Mutating a minibinder against a pyridoxamine 5'-phosphate oxidase domain protein

The surface that the binder covered was made of a helix, a loop and an exposed strand edge. It belonged to a pyridoxamine 5'-phosphate oxidase N-terminal domain-containing protein from Candidatus Uhrbacteria bacterium CG_4_9_14_3_um_filter_41_35.

The target sequence: MKKVTKKQVREFLKSHYIMQIATVSRKKIPRVSVLLYAIDNDFNFYCATHSDSLKAKNMAVNKNVSLVVWENNNLSVQVDGKVEPIKDQKERLKIVDRLARAATADKDFWPPVLRISGDEYAVYKIVPSTIFALEIKSHSIRETVSPFTQIK

The starting binder, 67 residues long: MKFDFSKANFTVIMAKNPKGRRLLIIVRKDGDFYRASVFTDEGSEEKDFKTKEELDAYVDELFEELQ

The binder's first strand paired with the target's backbone around Leu114 to Gly118, while its second lay across the helix and reached Trp110 in the loop. All structures and binding outcomes here were computed, not measured.

1. We began with binder Arg22 to Lys, and predicted binding was essentially unchanged. The arginine had hydrogen-bonded to the backbone of target Thr104 and rested against Thr104, Lys107 and Trp110. Lysine, also long and positive, kept the hydrogen bond and the Trp110 contact and added a bond to the Asp106 backbone. We stayed with the starting design.

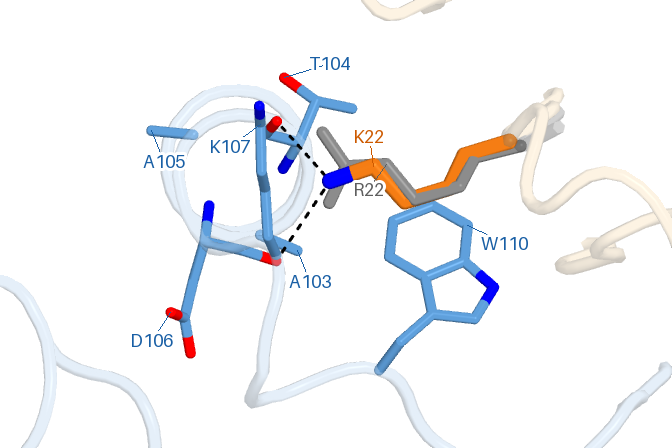
Arg22 to Lys near target Thr104, Asp106, Lys107 and Trp110, with the old side chain gray, the new one orange and target residues blue. The close-ups each come from a single predicted structure, whose polar contacts are dashed; the text counts only contacts that most of the models share.

2. Binder Ala15 to Glu made no real difference to predicted binding. Alanine, in the first strand, had only grazed target Trp110 through Val113. Glutamate touched Val113 and formed a backbone hydrogen bond with Trp110, and binder Ile26 picked up target Ala100, but these additions brought no clear benefit.

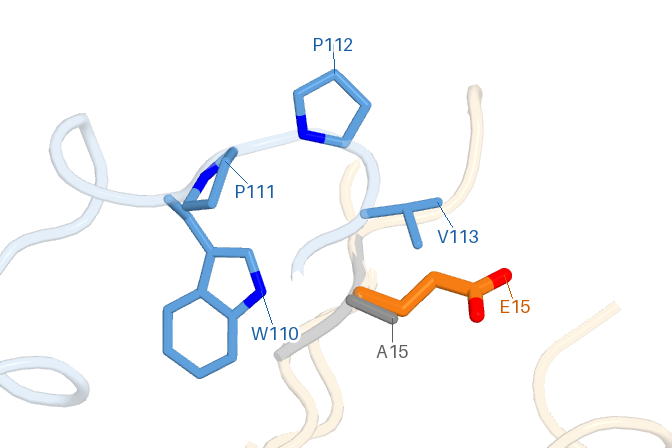
Ala15 to Glu beside target Trp110, Pro111, Pro112 and Val113.

3. With binder Ile13 to Met, predicted binding again held level. Isoleucine had brushed target Leu114 and Arg115, whereas the longer methionine settled against Arg115. Binder Lys16 also gained a backbone bond to target Pro111. This mutation was set aside too.

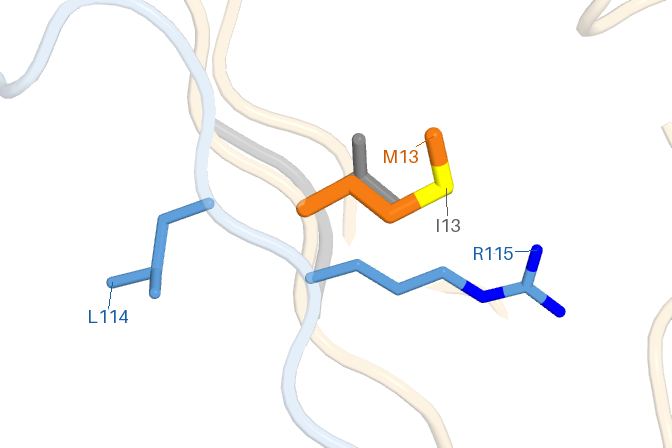
Ile13 to Met beside target Leu114 and Arg115.

4. Binder Arg22 to Glu reduced predicted binding, and the complex could no longer be modelled with confidence. Arginine and lysine could both donate hydrogen bonds to backbone oxygens in the target loop. Glutamate could not, and its negative charge probably suited those oxygens poorly.

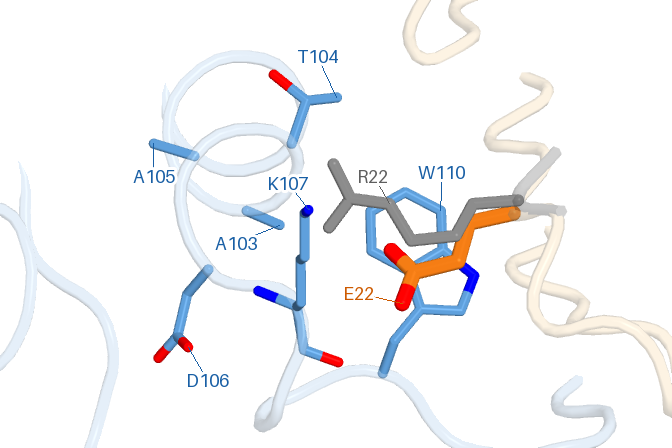
Arg22 to Glu, laid onto the earlier design's pose, near target Thr104, Asp106, Lys107 and Trp110.

5. Binder Ala15 to Leu left predicted binding about where it was. Like glutamate, leucine replaced alanine's faint contacts with a touch on target Val113 and a backbone bond to Trp110. Small, acidic and greasy side chains had now fared alike, suggesting that this position asked little of its side chain.

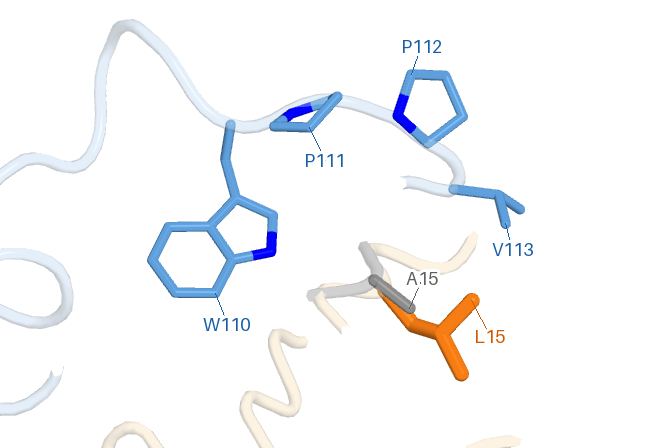
Ala15 to Leu beside target Trp110, Pro111, Pro112 and Val113.

6. For binder Leu24 to Lys, predicted binding was weaker, and no reliable pose emerged. From the second strand, leucine had nestled against target Ala100 and Trp110. Placing a charge on that nonpolar patch probably meant stripping it of water with little in return.

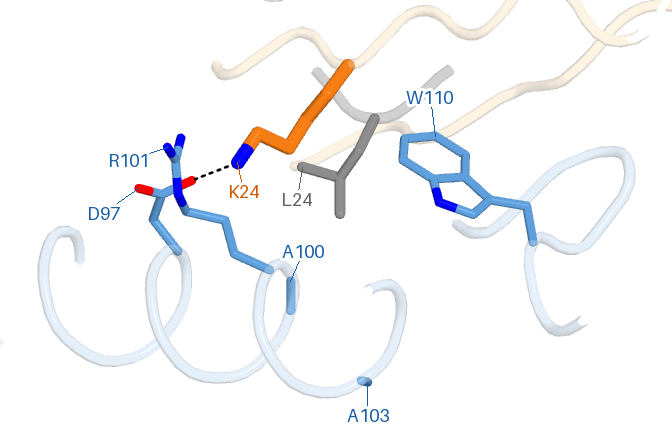
Leu24 to Lys near target Asp97, Ala100, Arg101 and Trp110.

7. Binder Phe10 to Leu also weakened predicted binding, leaving the binder's placement uncertain. Phenylalanine had covered target Leu93, Val96 and Gly118, while its backbone paired with Gly118. Leucine was still hydrophobic, so the likely shortfall was the size and flat shape of the ring that had spanned helix and strand edge.

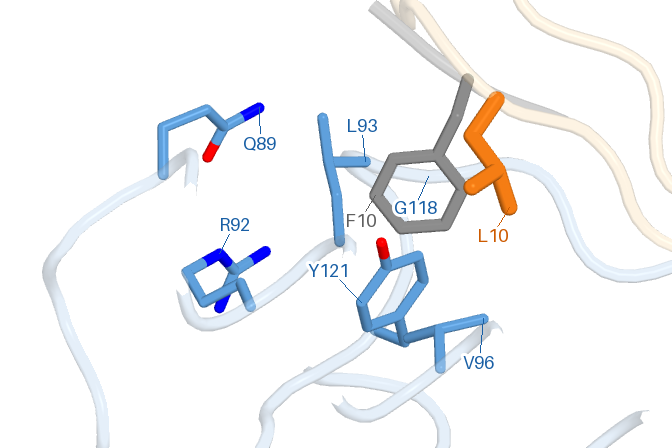
Phe10 to Leu near target Leu93, Val96, Gly118 and Tyr121.

8. After binder Val12 to Asp, predicted binding was reduced, with no dependable model of the complex. Valine had leaned on target Tyr121 and paired its backbone with Ile116. Aspartate, a poor strand former that is costly to bury, could have disturbed both interactions.

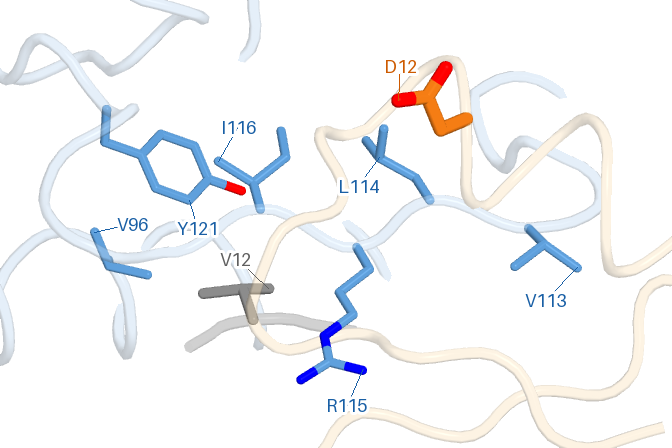
Val12 to Asp, laid onto the earlier design's pose, near target Val96, Leu114, Ile116 and Tyr121.

9. Binder Ile13 to Val had little effect on predicted binding. Valine skimmed target Leu114 and Arg115 just as isoleucine had. Neither lengthening nor shortening this side chain had mattered, which fitted a place at the margin of the interface.

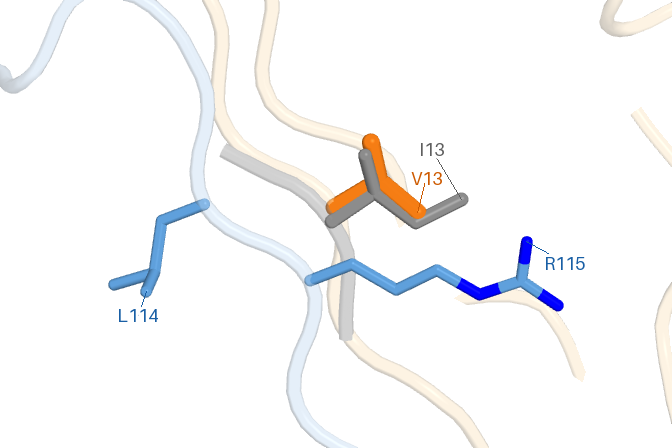
Ile13 to Val beside target Leu114 and Arg115.

10. With binder Lys7 to Asn, predicted binding stayed much the same. The lysine, in a loop, had lain against target Asp119, and the shorter, neutral asparagine hardly reached it. Apparently those opposite charges had contributed little.

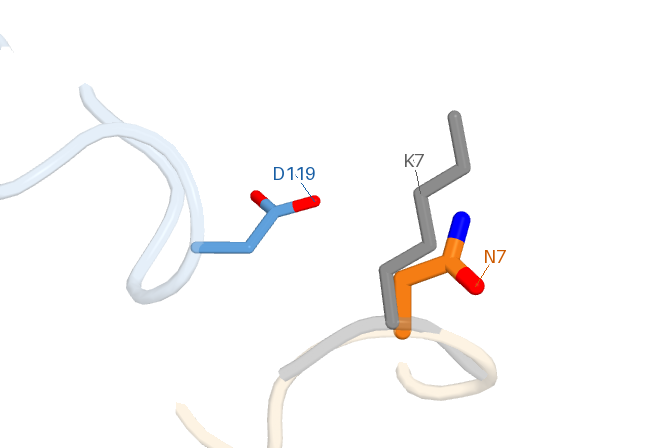
Lys7 to Asn beside target Asp119.

11. Binder Met14 to Phe left predicted binding effectively unchanged. Methionine had lain against target Trp110 and Leu114. The ring exchanged Trp110 for Pro111 and kept both the Leu114 contact and the backbone pairing with it. Either large hydrophobic side chain seemed to serve.

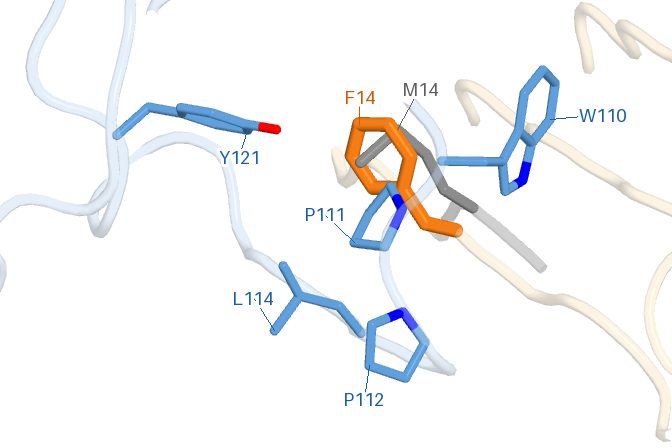
Met14 to Phe near target Trp110, Pro111, Pro112 and Leu114.

12. Binder Phe3 to Leu scarcely moved predicted binding. The ring had rested on target Arg115 from a loop near the binder's N terminus, and leucine made no lasting target contact. That interaction appeared dispensable.

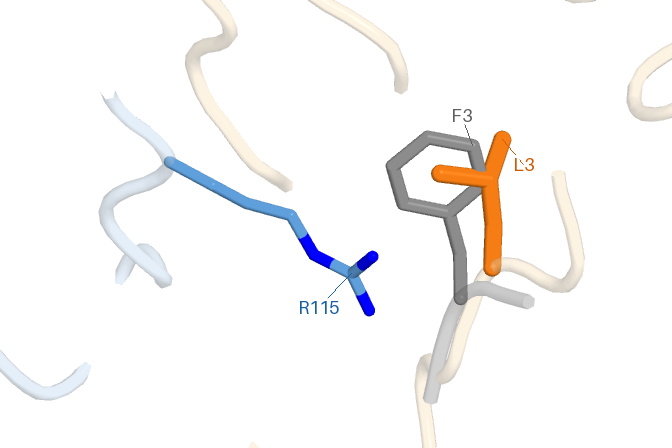
Phe3 to Leu beside target Arg115.

13. Binder Ile26 to Arg reduced predicted binding, and the model could not settle on a trustworthy arrangement. Isoleucine had sat against Val96 and Asp97 on the target helix. Although arginine might have paired with the aspartate, its bulk and charge probably fitted badly beside the valine. The starting design was still the best design so far.

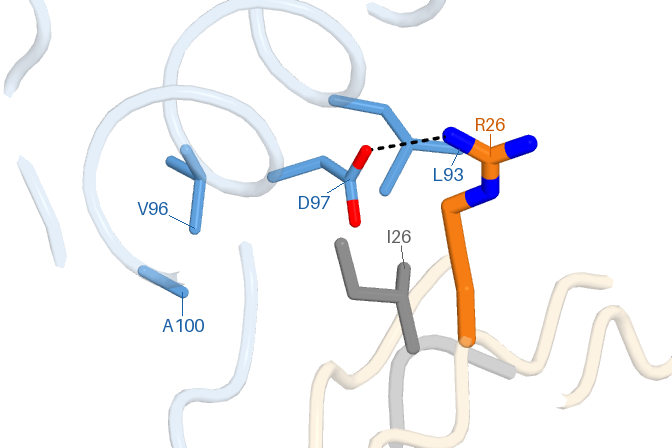
Ile26 to Arg near target Leu93, Val96, Asp97 and Ala100.

14. Binder Ser37 to Tyr made predicted binding much stronger. Serine, in the third strand, had made no stable contact with the target. Tyrosine reached target Arg101, a contact that binder Phe39 now gave up, and binder Ile13 came to rest on target Arg115. An aromatic ring offers a broad face to an arginine side chain, and this extra reach onto the helix plausibly explained the gain. Tyr37 was carried forward in the best design so far.

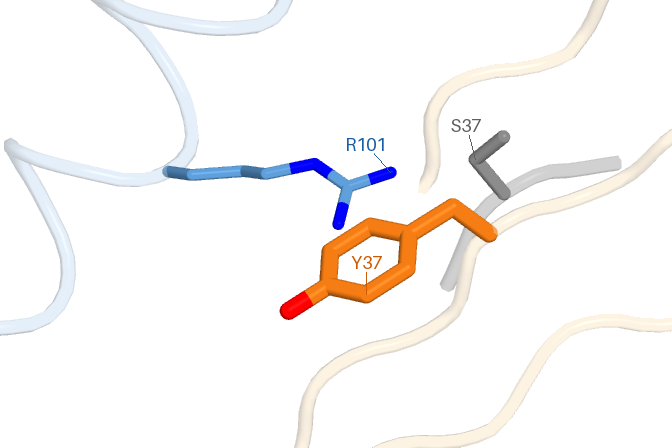
Ser37 to Tyr beside target Arg101.

15. Binder Arg22 to Lys, now alongside Tyr37, made predicted binding much weaker, with no convincing pose. The arginine had still been bonding to the backbone of target Thr104 and touching Lys107 and Trp110, much as in step 1, where the same mutation was tolerated. The contacts did not explain the difference, but tolerance in one design had not transferred to another. Arg22 stayed.

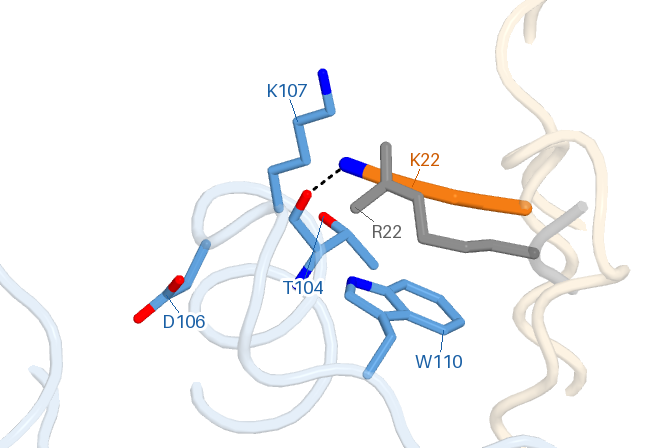
Arg22 to Lys near target Thr104, Asp106, Lys107 and Trp110.

16. Binder Phe39 to Lys greatly improved predicted binding. With Tyr37 present, this third-strand phenylalanine had lain against target Thr104 and Trp110. Lysine kept those contacts and added hydrogen bonds to the backbone of Ala103, Asp106 and Phe109. Its amino group probably suited the carbonyl oxygens where the helix gave way to the loop, which a phenyl ring could not satisfy. Elsewhere, binder Val12 gained target Leu114, and binder Met14 gained target Pro112 and Val113. Binder Lys2 and Phe3 loosened from target Arg115, as did binder Lys7 from target Asp119. Lys39 joined Tyr37 in the best design so far.

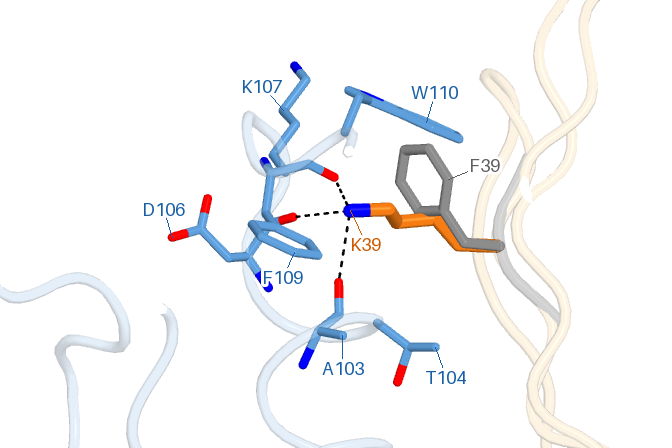
Phe39 to Lys, with the old binder laid onto the new pose, near target Ala103, Thr104, Asp106, Phe109 and Trp110.

17. With binder Phe3 to Glu, predicted binding was sharply reduced. Phenylalanine had by now been only brushing target Arg115, while glutamate formed a salt bridge with it and a hydrogen bond to Ser117. These attractive-looking contacts did not account for the loss, and the mutation was dropped.

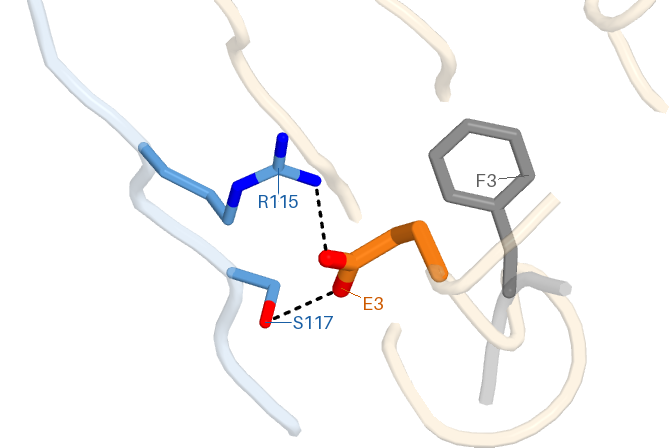
Phe3 to Glu, with the old binder laid onto the new pose, beside target Arg115 and Ser117.

The best design overall carried Ser37 to Tyr and Phe39 to Lys. Its predicted binding was far stronger than at the start, and its interface was modelled with confidence.

The final sequence: MKFDFSKANFTVIMAKNPKGRRLLIIVRKDGDFYRAYVKTDEGSEEKDFKTKEELDAYVDELFEELQ

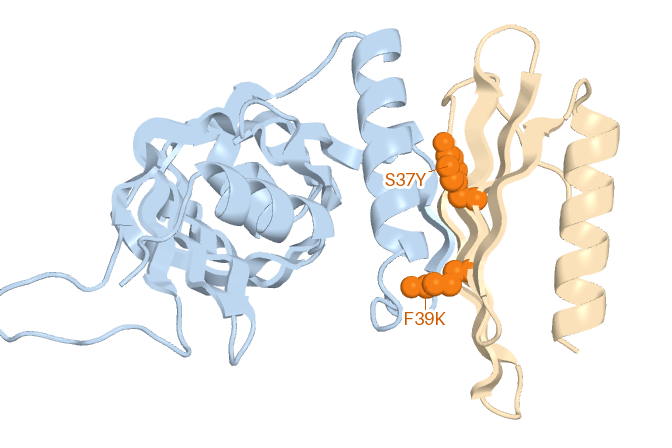
The whole final complex, with the target pale blue, the binder pale orange and the side chains that differ from the start as orange spheres.

So what did this target want? The predictions favored a binder strand paired with target Leu114, Ile116 and Gly118, carrying an aromatic ring at binder position 10, a nonpolar residue such as valine at 12, and a large hydrophobic one at 14. Next to it, they favored binder Leu24 against the target's Trp110 loop and Ile26 against its helix.

The predicted gains came from the binder's third strand. In the final model, Tyr37 lay against target Asp97, Ala100 and Arg101 and hydrogen-bonded to Asp97, while Lys39 bonded to the backbone at the end of the helix and in the loop. Salt bridges joined binder Arg28 to target Asp97 and binder Glu46 to target Arg101, though neither was tested by mutation.

The predictions argued against charges at binder positions 12, 24 and 26, a smaller side chain at 10, and glutamate at 3 or 22, with arginine the safest choice at 22. Binder positions 7, 13 and 15 accepted every mutation tried, though only in the starting design, so that freedom would need checking again in an improved binder.